The binder covers a largely helical surface of a replication initiation protein from Pseudomonadota, along with neighbouring strands and loops. Leucine, isoleucine and phenylalanine side chains lie there among charged and polar groups, so the site offers both hydrophobic packing and hydrogen bonds.

The target sequence is: MQFKIIGSRTITVAKLRSILEVEDKYQTFKSFNQWVIQPSIKELNEKSNLTITVQTIKTGRSIKSLQFNFKEN

The starting binder, an antibody Fv, is: VH: EVQLLESGGGLVQPGGSLRLSCAASGFPFNFLQLSWVRQAPGKGLEWVSAIWLLLGAFYYADSVKGRFTISRDNSKNTLYLQMNSLRAEDTAVYYCAKEFLPSGYWGQGTLVTVSS VL: DIQMTQSPSSLSASVGDRVTITCRASQSISKPLNWYQQKPGKAPKLLIYASIPNQSGVPSRFSGSGSGTDFTLTISSLQPEDFATYYCQQSYSISAYTFGQGTKVEIK

Predicted starting complex, target first:
């Protein structure tokens, strides 16, 4: 049985930076979002069968995690 | 300059196993997607497997599902393809490729021969 | 998976000819269709990314067009270095980036 993927992934910003090997770059969340996250989402949304949104998740006033929601069309 | 270098190919009997490696260097800021593509002698290109790091997702061609496993060493810039239960039709040059942000980067390939 | 069907399987052409290669997808893929050039013993080289021409180091004589299911690679004036095998690849469905079977362009 094959499924179209519909799902959600929540990941800490620290863990995502580690997976992407960019801990030493884009030191602010603003720059990380601008140069890594948003261009990737834009490309996938424009040029693939995937629809992705992202939400920030705060602990207090700090952005600690991202929730990616995605659906294959 | 982005460089991808495959290794681990060789001669193996049907039913055997091999692990291919792809060493990556020169990427500007991330590895969002990496893939394996193969080409049997005298034949066309066949997409085999990909890893999507942003999504935490792994994909496989139907012809290799359940036999091949793609993985990545998070402490290194190295992609792996574990190939089990090898068959003669798996004989091919195996390329490592980066096909997303930036795209169009390929290694030179490593030859896998599955023969009795 | 989305199957890609290229036409023709091979063609013969002379230097200076306009060459057209077509690729049909088994279902609509909007525009993300790539074209690769491959010469014997070499890895494929990306010519057209997501129907957008002018990858770095790619001559302007290569262009891609189409959307939905029907796509075309055009070489406006064939050069000696363009004799190669050409592959289309859909990059719309991230679960399988499937290739066409290839088109061999040979000198006439």
């Amino acid at each position: 049985m094959q499924f179209k993927i519909i799902g959600s992934r929540t990941i800490t910003v620290a863990k995502l930076r580690s997976i992407l090997e960019v801990e030493d770059k884009y030191q602010t969340f603003k720059s990380f979002n601008q140069w890594v996250i948003q261009p990737s989402i834009k490309e996938l949304n424009e040029k693939s069968n995937l629809t992705i949104t992202v939400q920030t998740i705060k602990t207090g006033r700090s952005i600690k995690s991202l929730q990616f929601n995605f659906k294959e069309n | 300059e982005v460089q991808l270098l495959e290794s681990g190919g060789g001669l193996v009997q049907p039913g055997g196993s091999l692990r291919l490696s792809c060493a990556a260097s020169g990427f500007p800021f991330n590895f969002l997607q990496l893939s394996w593509v193969r080409q049997a002698p005298g034949k066309g290109l066949e997409w085999v497997s990909a890893i999507w790091l942003l999504l935490g997702a792994f994909y496989y061609a139907d012809s290799v599902k359940g036999r091949f496993t793609i993985s990545r060493d998070n402490s290194k810039n190295t992609l792996y393809l574990q190939m089990n239960s090898l068959r003669a039709e798996d004989t091919a040059v195996y390329y490592c490729a980066k096909e997303f942000l930036p795209s169009g980067y390929w290694g030179q390939g490593t030859l896998v021969t599955v023969s009795s | 998976d989305i199957q890609m069907t290229q036409s023709p399987s091979s063609l013969s052409a002379s230097v200076g000819d306009r060459v057209t290669i077509t690729c049909r997808a088994s279902q609509s893929i909007s525009k993300p269709l790539n074209w690769y050039q491959q010469k014997p013993g070499k890895a494929p080289k990306l010519l057209i990314y997501a129907s957008i021409p002018n990858q770095s180091g790619v001559p302007s004589r290569f262009s891609g067009s189409g959307s939905g299911t029907d796509f075309t690679l055009t070489i406006s004036s064939l050069q000696p270095e363009d004799f190669a095998t050409y592959y289309c690849q859909q990059s719309y469905s991230i679960s399988a980036y499937t290739f066409g079977q290839g088109t061999k362009v040979e000198i006439k």

Numbering runs sequentially along each chain, and binder residues are marked heavy or light. All structures and mutational effects here come from computation, not from experiment.

At the start, heavy CDR-H2 meets target Arg9 and a hydrophobic patch, heavy CDR-H3 lies on the helix bearing target Ser40, Glu43 and Leu44, and light CDR-L3 follows target Ser48 to Leu50. Each variant is built on and compared with the reference, the best design so far.

## Exchanging leucine and phenylalanine

What does heavy L55F + F100L do? Computed binding goes down. In the reference, heavy Leu55 touches target Leu50, and heavy Phe100 covers target Ser40, Glu43 and Leu44. Both positions stay hydrophobic, so shape may matter, but the variant cannot be placed reliably.

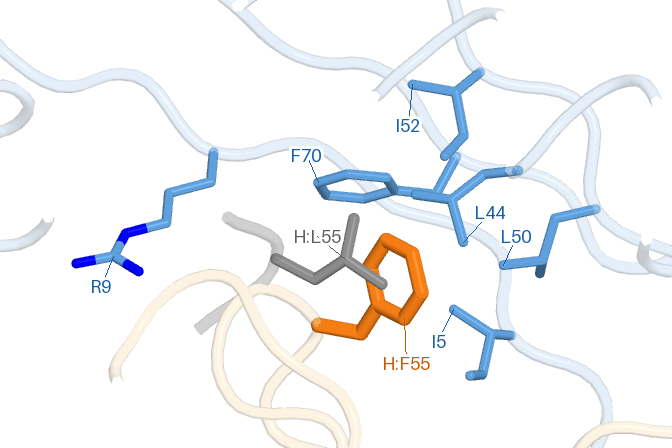
Heavy L55F, with the old side chain gray, the new one orange, and target residues including Leu50 and Phe70 blue. Each close-up shows one of several predicted models, with close polar atoms joined by dashes; the text counts only contacts that most of the models share.

## Two backbone bonding sites

How does heavy L53I + light I94Q fare? It is predicted to destabilize the complex. Heavy Leu53 and light Ile94 hydrogen-bond through their backbones to target Arg9 and Asn49, and pack against target Ile19 and Leu50, respectively. The new pose is uncertain; altered branching or added polarity could disturb that packing.

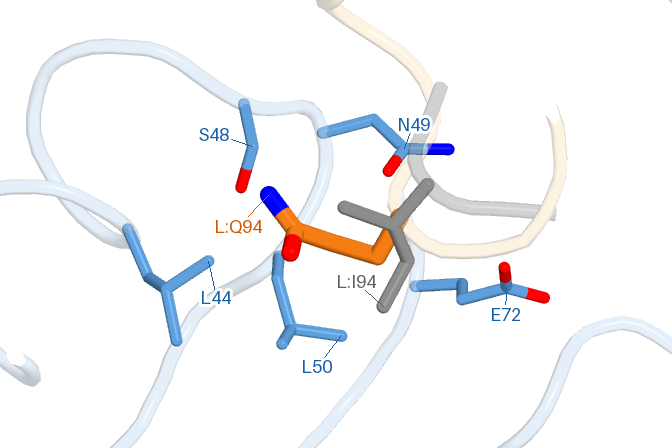
Light I94Q, overlaid on the reference pose near target Asn49 and Leu50.

## Along CDR-L3

What if we make light Y92N + S95F? Predicted affinity decreases. Light Tyr92 rests on target Ser48 and Asn49, whereas light Ser95 only grazes target Glu72. A ring at the margin may not replace one that packs, though no dependable pose shows this.

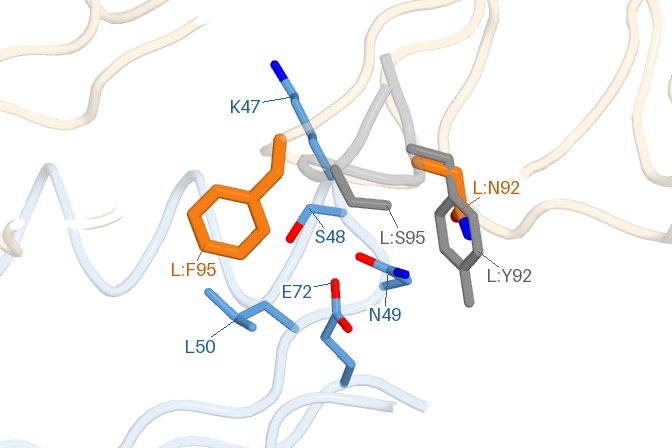
Light Y92N + S95F, overlaid on the reference pose near target Ser48, Asn49 and Glu72.

## Two light-chain serines

And light S30R + S93N? The modelled interface improves, and this variant becomes the reference. Light Ser30 has no lasting contact, but arginine there hydrogen-bonds to the backbone of target Ser48. Light Asn93 packs against and hydrogen-bonds to target Asn49, which serine only brushes. Longer polar side chains seem to bridge the gap, though their separate contributions are unknown.

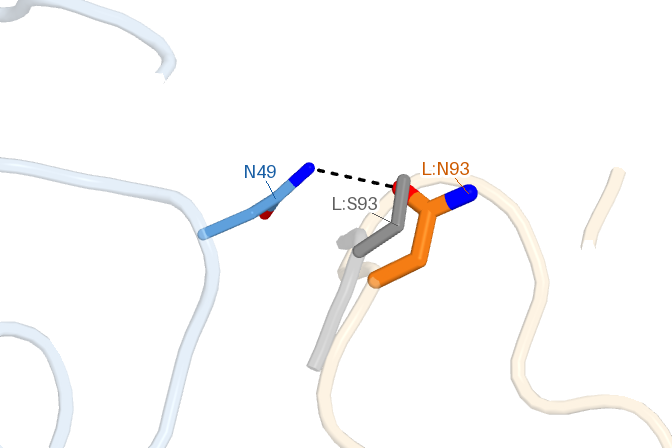
Light S93N beside target Asn49.

## Valine in CDR-L3

What happens with light Y92V alone? Computed binding drops sharply. Besides packing on the target loop, light Tyr92 shares a backbone hydrogen bond with target Asn49. The variant has no trustworthy pose, but a short, branched valine probably covers this loop poorly.

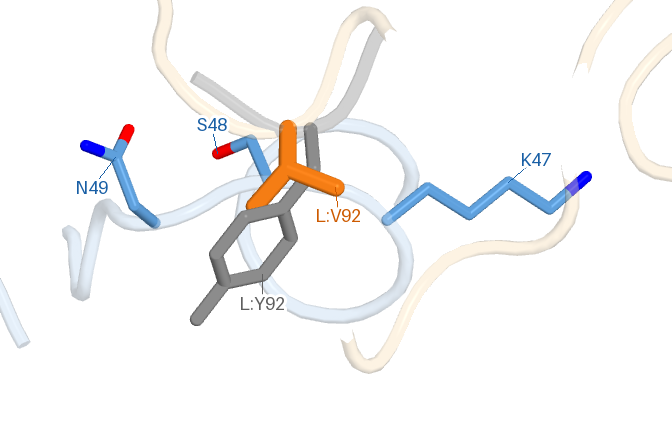
Light Y92V, overlaid on the reference pose beside target Lys47, Ser48 and Asn49.

## A leucine isomer

How does the site respond to heavy L101I? The modelled interface deteriorates. Leucine reaches target Ser40 and Glu43, isoleucine only Glu43. Heavy Phe31 picks up target Ser40, but heavy Leu53 and Arg72 lose contacts with target Ile19, and light Ala50 with target Lys47. Moving one branch apparently alters the fit well beyond CDR-H3.

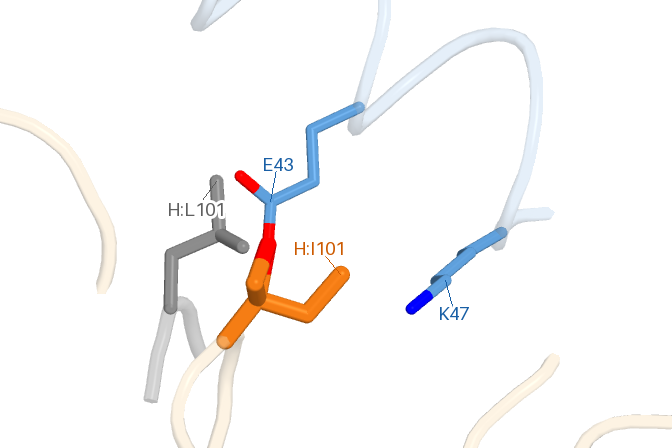
Heavy L101I near target Glu43 and Lys47, with the reference overlaid on the new pose.

## One smaller, one larger

What comes of heavy L32G + F100W? Predicted affinity decreases greatly, and the binding geometry is unresolved. Glycine removes the side chain that heavy Leu32 lays on target Leu20, while tryptophan may crowd the target helix. Either could be responsible.

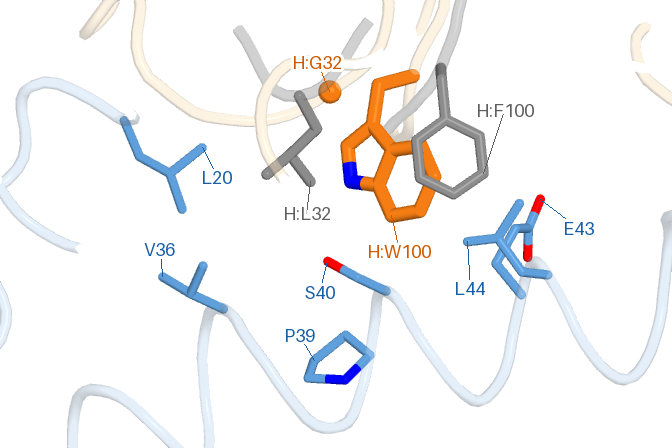
Heavy L32G + F100W, overlaid on the reference pose near target Leu20, Ser40, Glu43 and Leu44.

## Serine in CDR-H3

What about heavy F100S by itself? Computed binding goes down. Serine keeps none of the ring's contacts with target Ser40, Glu43 and Leu44, and heavy Leu101 also loses target Ser40. The ring appears both to cover the helix and to position its neighbour.

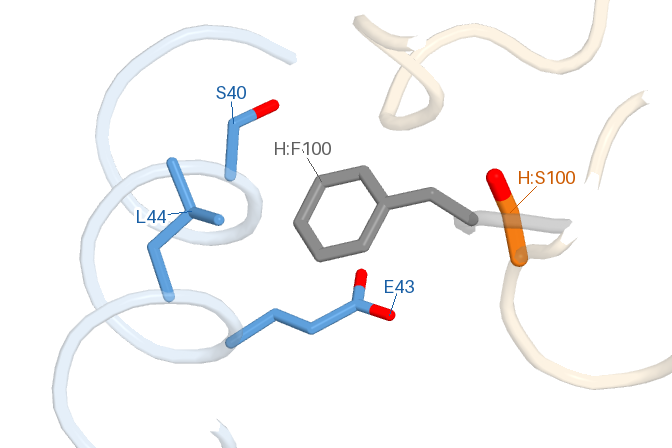
Heavy F100S facing target Ser40, Glu43 and Leu44.

## A ring and a hydroxyl

Where does heavy L32F + F100Y lead? It is predicted to destabilize the complex severely. The pair adds bulk where leucine meets target Leu20, and a hydroxyl to the ring on target Leu44. Crowding or an unpartnered polar group could explain this, but the new contacts are unknown.

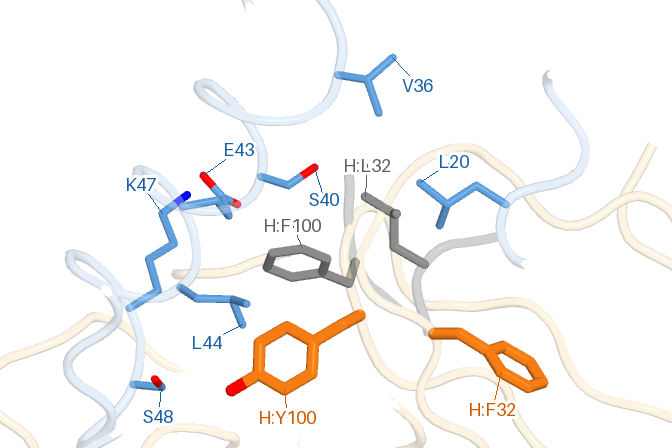
Heavy L32F + F100Y near target Leu20, Glu43 and Leu44.

## Aromatics for leucines

What follows from heavy L32Y + L53F? The modelled interface deteriorates badly. These leucines sit against adjacent target residues, Leu20 and Ile19. Two rigid rings may not fit there, although without a reliable pose that remains a guess.

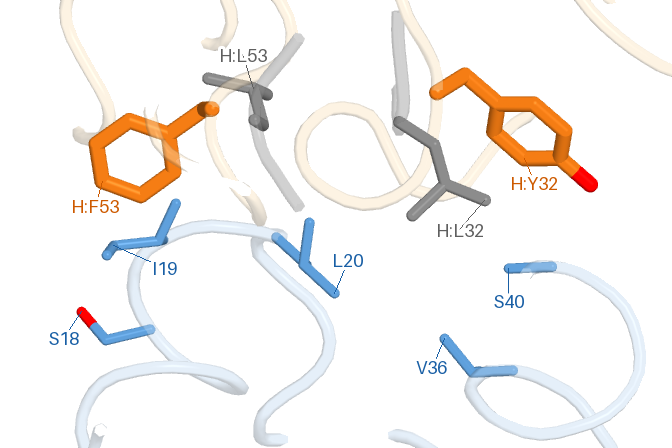
Heavy L32Y + L53F, overlaid on the reference pose beside target Ile19 and Leu20.

## Both third loops

How about heavy F100A + light Y92W? Computed binding falls steeply, and the variant's placement is uncertain. Alanine is probably too short to span the target helix as phenylalanine does, and tryptophan may sit differently from tyrosine on target Ser48 and Asn49.

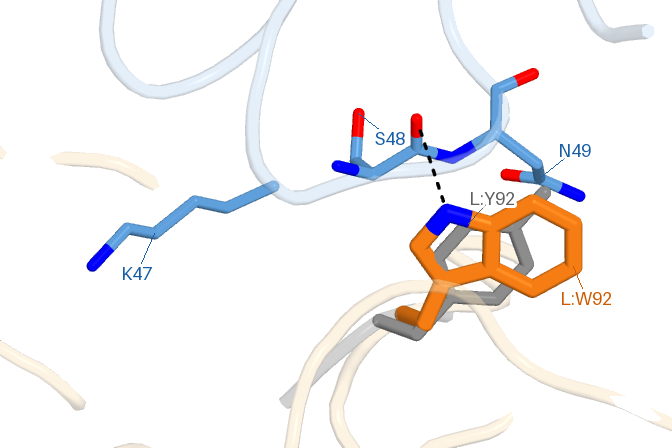
Light Y92W beside target Lys47, Ser48 and Asn49.

## Around a target glutamate

What would you expect from heavy L101P + light Y49R? Predicted affinity decreases markedly. Both original residues engage target Glu43, leucine by packing and tyrosine by a hydrogen bond. Arginine could in principle form a salt bridge, but no credible pose supports one, and proline may distort CDR-H3.

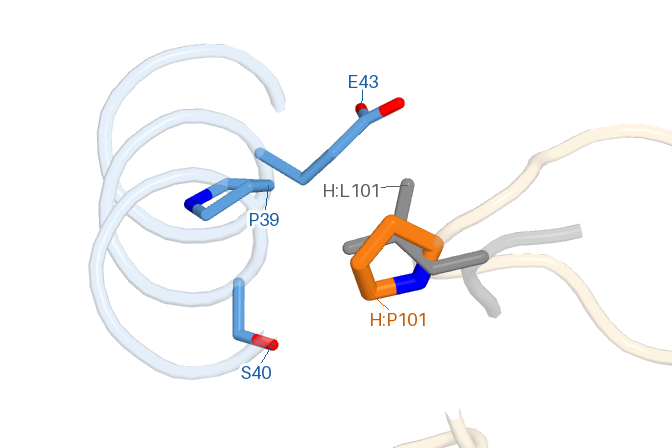
Heavy L101P near target Pro39, Ser40 and Glu43.

## Two polar substitutions

What does heavy A57E + light P32S bring? It is predicted to stabilize the complex, and both mutations enter the reference. Heavy Glu57 reaches target Phe70, presumably with its methylene groups, where alanine makes no steady contact. Light Ser32 trades proline's packing on target Lys47 for a hydrogen bond to that residue's backbone. Together they seem to outweigh heavy Leu55 losing target Leu50.

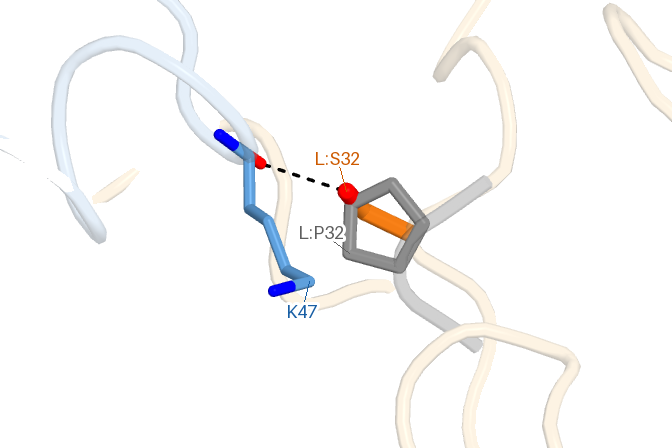
Light P32S beside target Lys47.

## Proline in CDR-H3

How does heavy F100P compare? Computed binding goes far down. Packing on target Glu43 and Leu44 disappears, and heavy Leu101 loses target Ser40. The losses resemble those with serine, so proline's constrained backbone may account for the larger penalty.

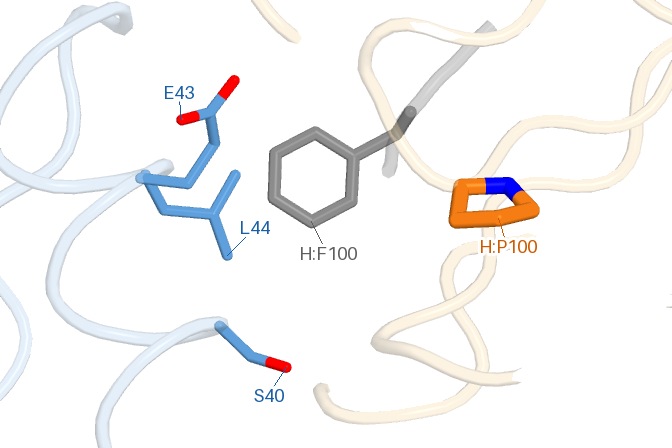
Heavy F100P facing target Ser40, Glu43 and Leu44.

## Tyrosine in CDR-H2

What is the effect of heavy L55Y? Predicted affinity decreases. Leucine now rests on target Phe70, and tyrosine adds target Ile6 and Leu50. However, packing is lost between heavy Glu57 and target Phe70, heavy Phe29 and target Tyr26, and light Asn93 and target Asn49. The local gain seems to cost more elsewhere.

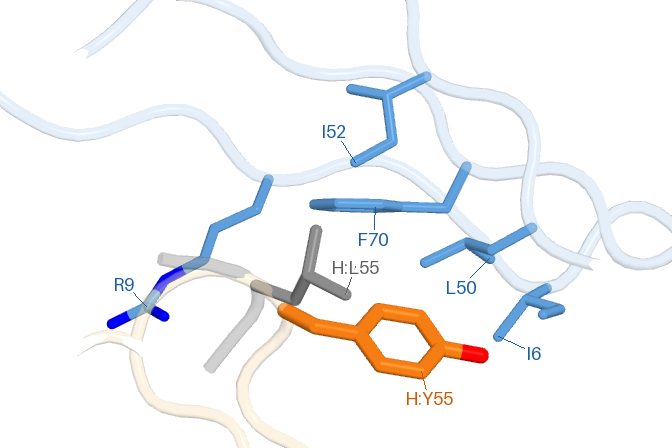
Heavy L55Y among target Ile6, Leu50 and Phe70.

## Tyrosine with histidine

And heavy L55Y + light I94H? The modelled interface deteriorates greatly. Tyrosine packs as before and adds a backbone hydrogen bond to target Arg9. Histidine keeps isoleucine's contacts and adds packing on target Asn49 and Glu72. But the binder shifts, and heavy Phe29, Phe31 and Leu53 lose target Tyr26, Glu21 and Ile19, respectively. Histidine appears to deepen the penalty, at least alongside tyrosine.

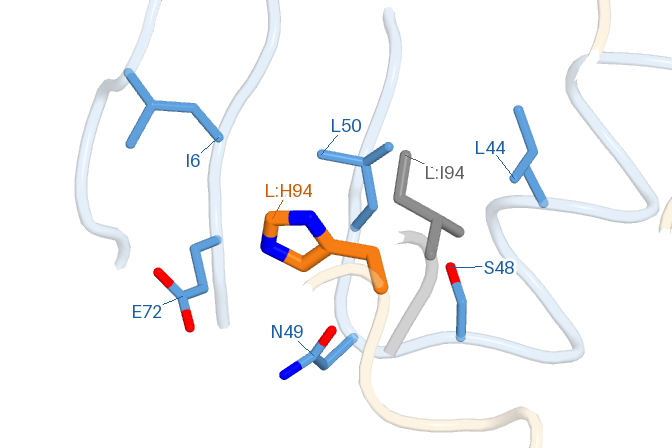
Light I94H near target Asn49, Leu50 and Glu72.

## Both first loops

What happens with heavy F31M + light R30Y? The pair is predicted to destabilize the complex strongly. Methionine gives up phenylalanine's packing on target Glu21 and only skims target Ile19 and Leu20. Tyrosine loses arginine's hydrogen bond to target Ser48. New contacts of heavy Leu32 with target Ser40 and heavy Asn77 with target Glu21 apparently fail to compensate.

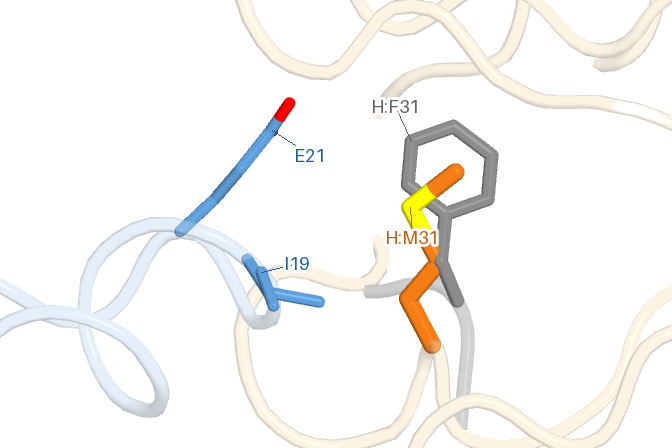
Heavy F31M near target Ile19 and Glu21.

## Valine in CDR-H1

What does heavy N30V do? Computed binding goes up, and the mutation is kept. Asparagine scarcely reaches target Leu20 and Glu21, whereas valine packs against target Leu20 and Val22, plausibly a better match for these nonpolar groups. Heavy Asn77 gains target Glu21, although heavy Phe29 loses target Tyr26 and Val36.

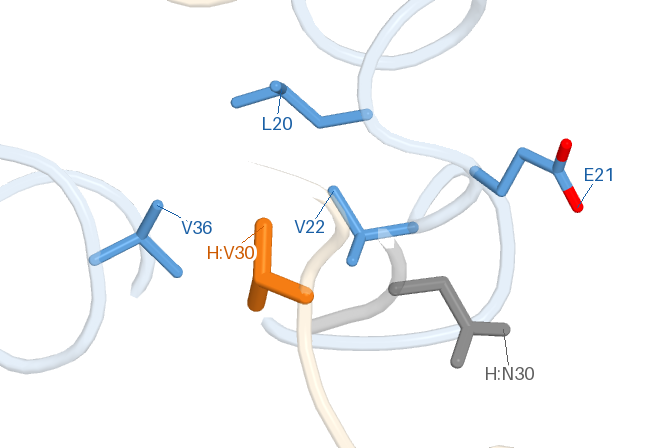
Heavy N30V near target Leu20, Glu21 and Val22.

## What the target asks of a binder

The best design carries heavy N30V + A57E and light S30R + P32S + S93N. Its interface is confidently modelled, and its predicted binding is far better than that of the start.

Its sequence is: VH: EVQLLESGGGLVQPGGSLRLSCAASGFPFVFLQLSWVRQAPGKGLEWVSAIWLLLGEFYYADSVKGRFTISRDNSKNTLYLQMNSLRAEDTAVYYCAKEFLPSGYWGQGTLVTVSS VL: DIQMTQSPSSLSASVGDRVTITCRASQSIRKSLNWYQQKPGKAPKLLIYASIPNQSGVPSRFSGSGSGTDFTLTISSLQPEDFATYYCQQSYNISAYTFGQGTKVEIK

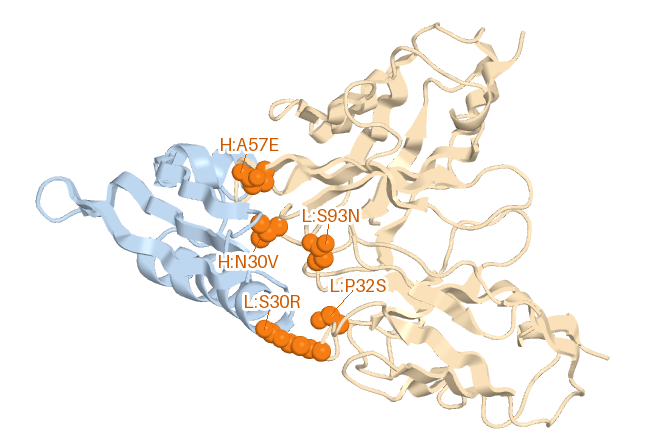
The final complex, with the target pale blue, the binder pale orange and the changed side chains as orange spheres.

The predictions favor a closely sized hydrophobic core: heavy Trp52 and Phe100 on target Leu44, heavy Leu101 on target Ser40 and Glu43, and heavy Leu32, Leu53, Leu54 and Leu55 across target Leu16, Ile19, Leu20, Phe68 and Phe70. A small nonpolar residue at heavy position 30 extends this packing, and light Tyr92 and Ile94 cover target Ser48 to Leu50.

Around the core, they favor polar side chains that can reach target Lys47 to Asn49, as with light Arg30, Ser32 and Asn93, plus heavy Glu57 beside target Phe70. These arrive in pairs, so none earns sole credit, and the light Arg30 bond is not seen in the final model. Heavy Arg72 and light Tyr49 retain their polar links to target Glu21 and Glu43, as does the CDR-H2 backbone to target Arg9.

The predictions argue against replacing heavy Phe100 or light Tyr92, putting proline into CDR-H3, and turning interface leucines into aromatics or isoleucine. They also warn that extra contacts at one position can cost packing across the rest of the site.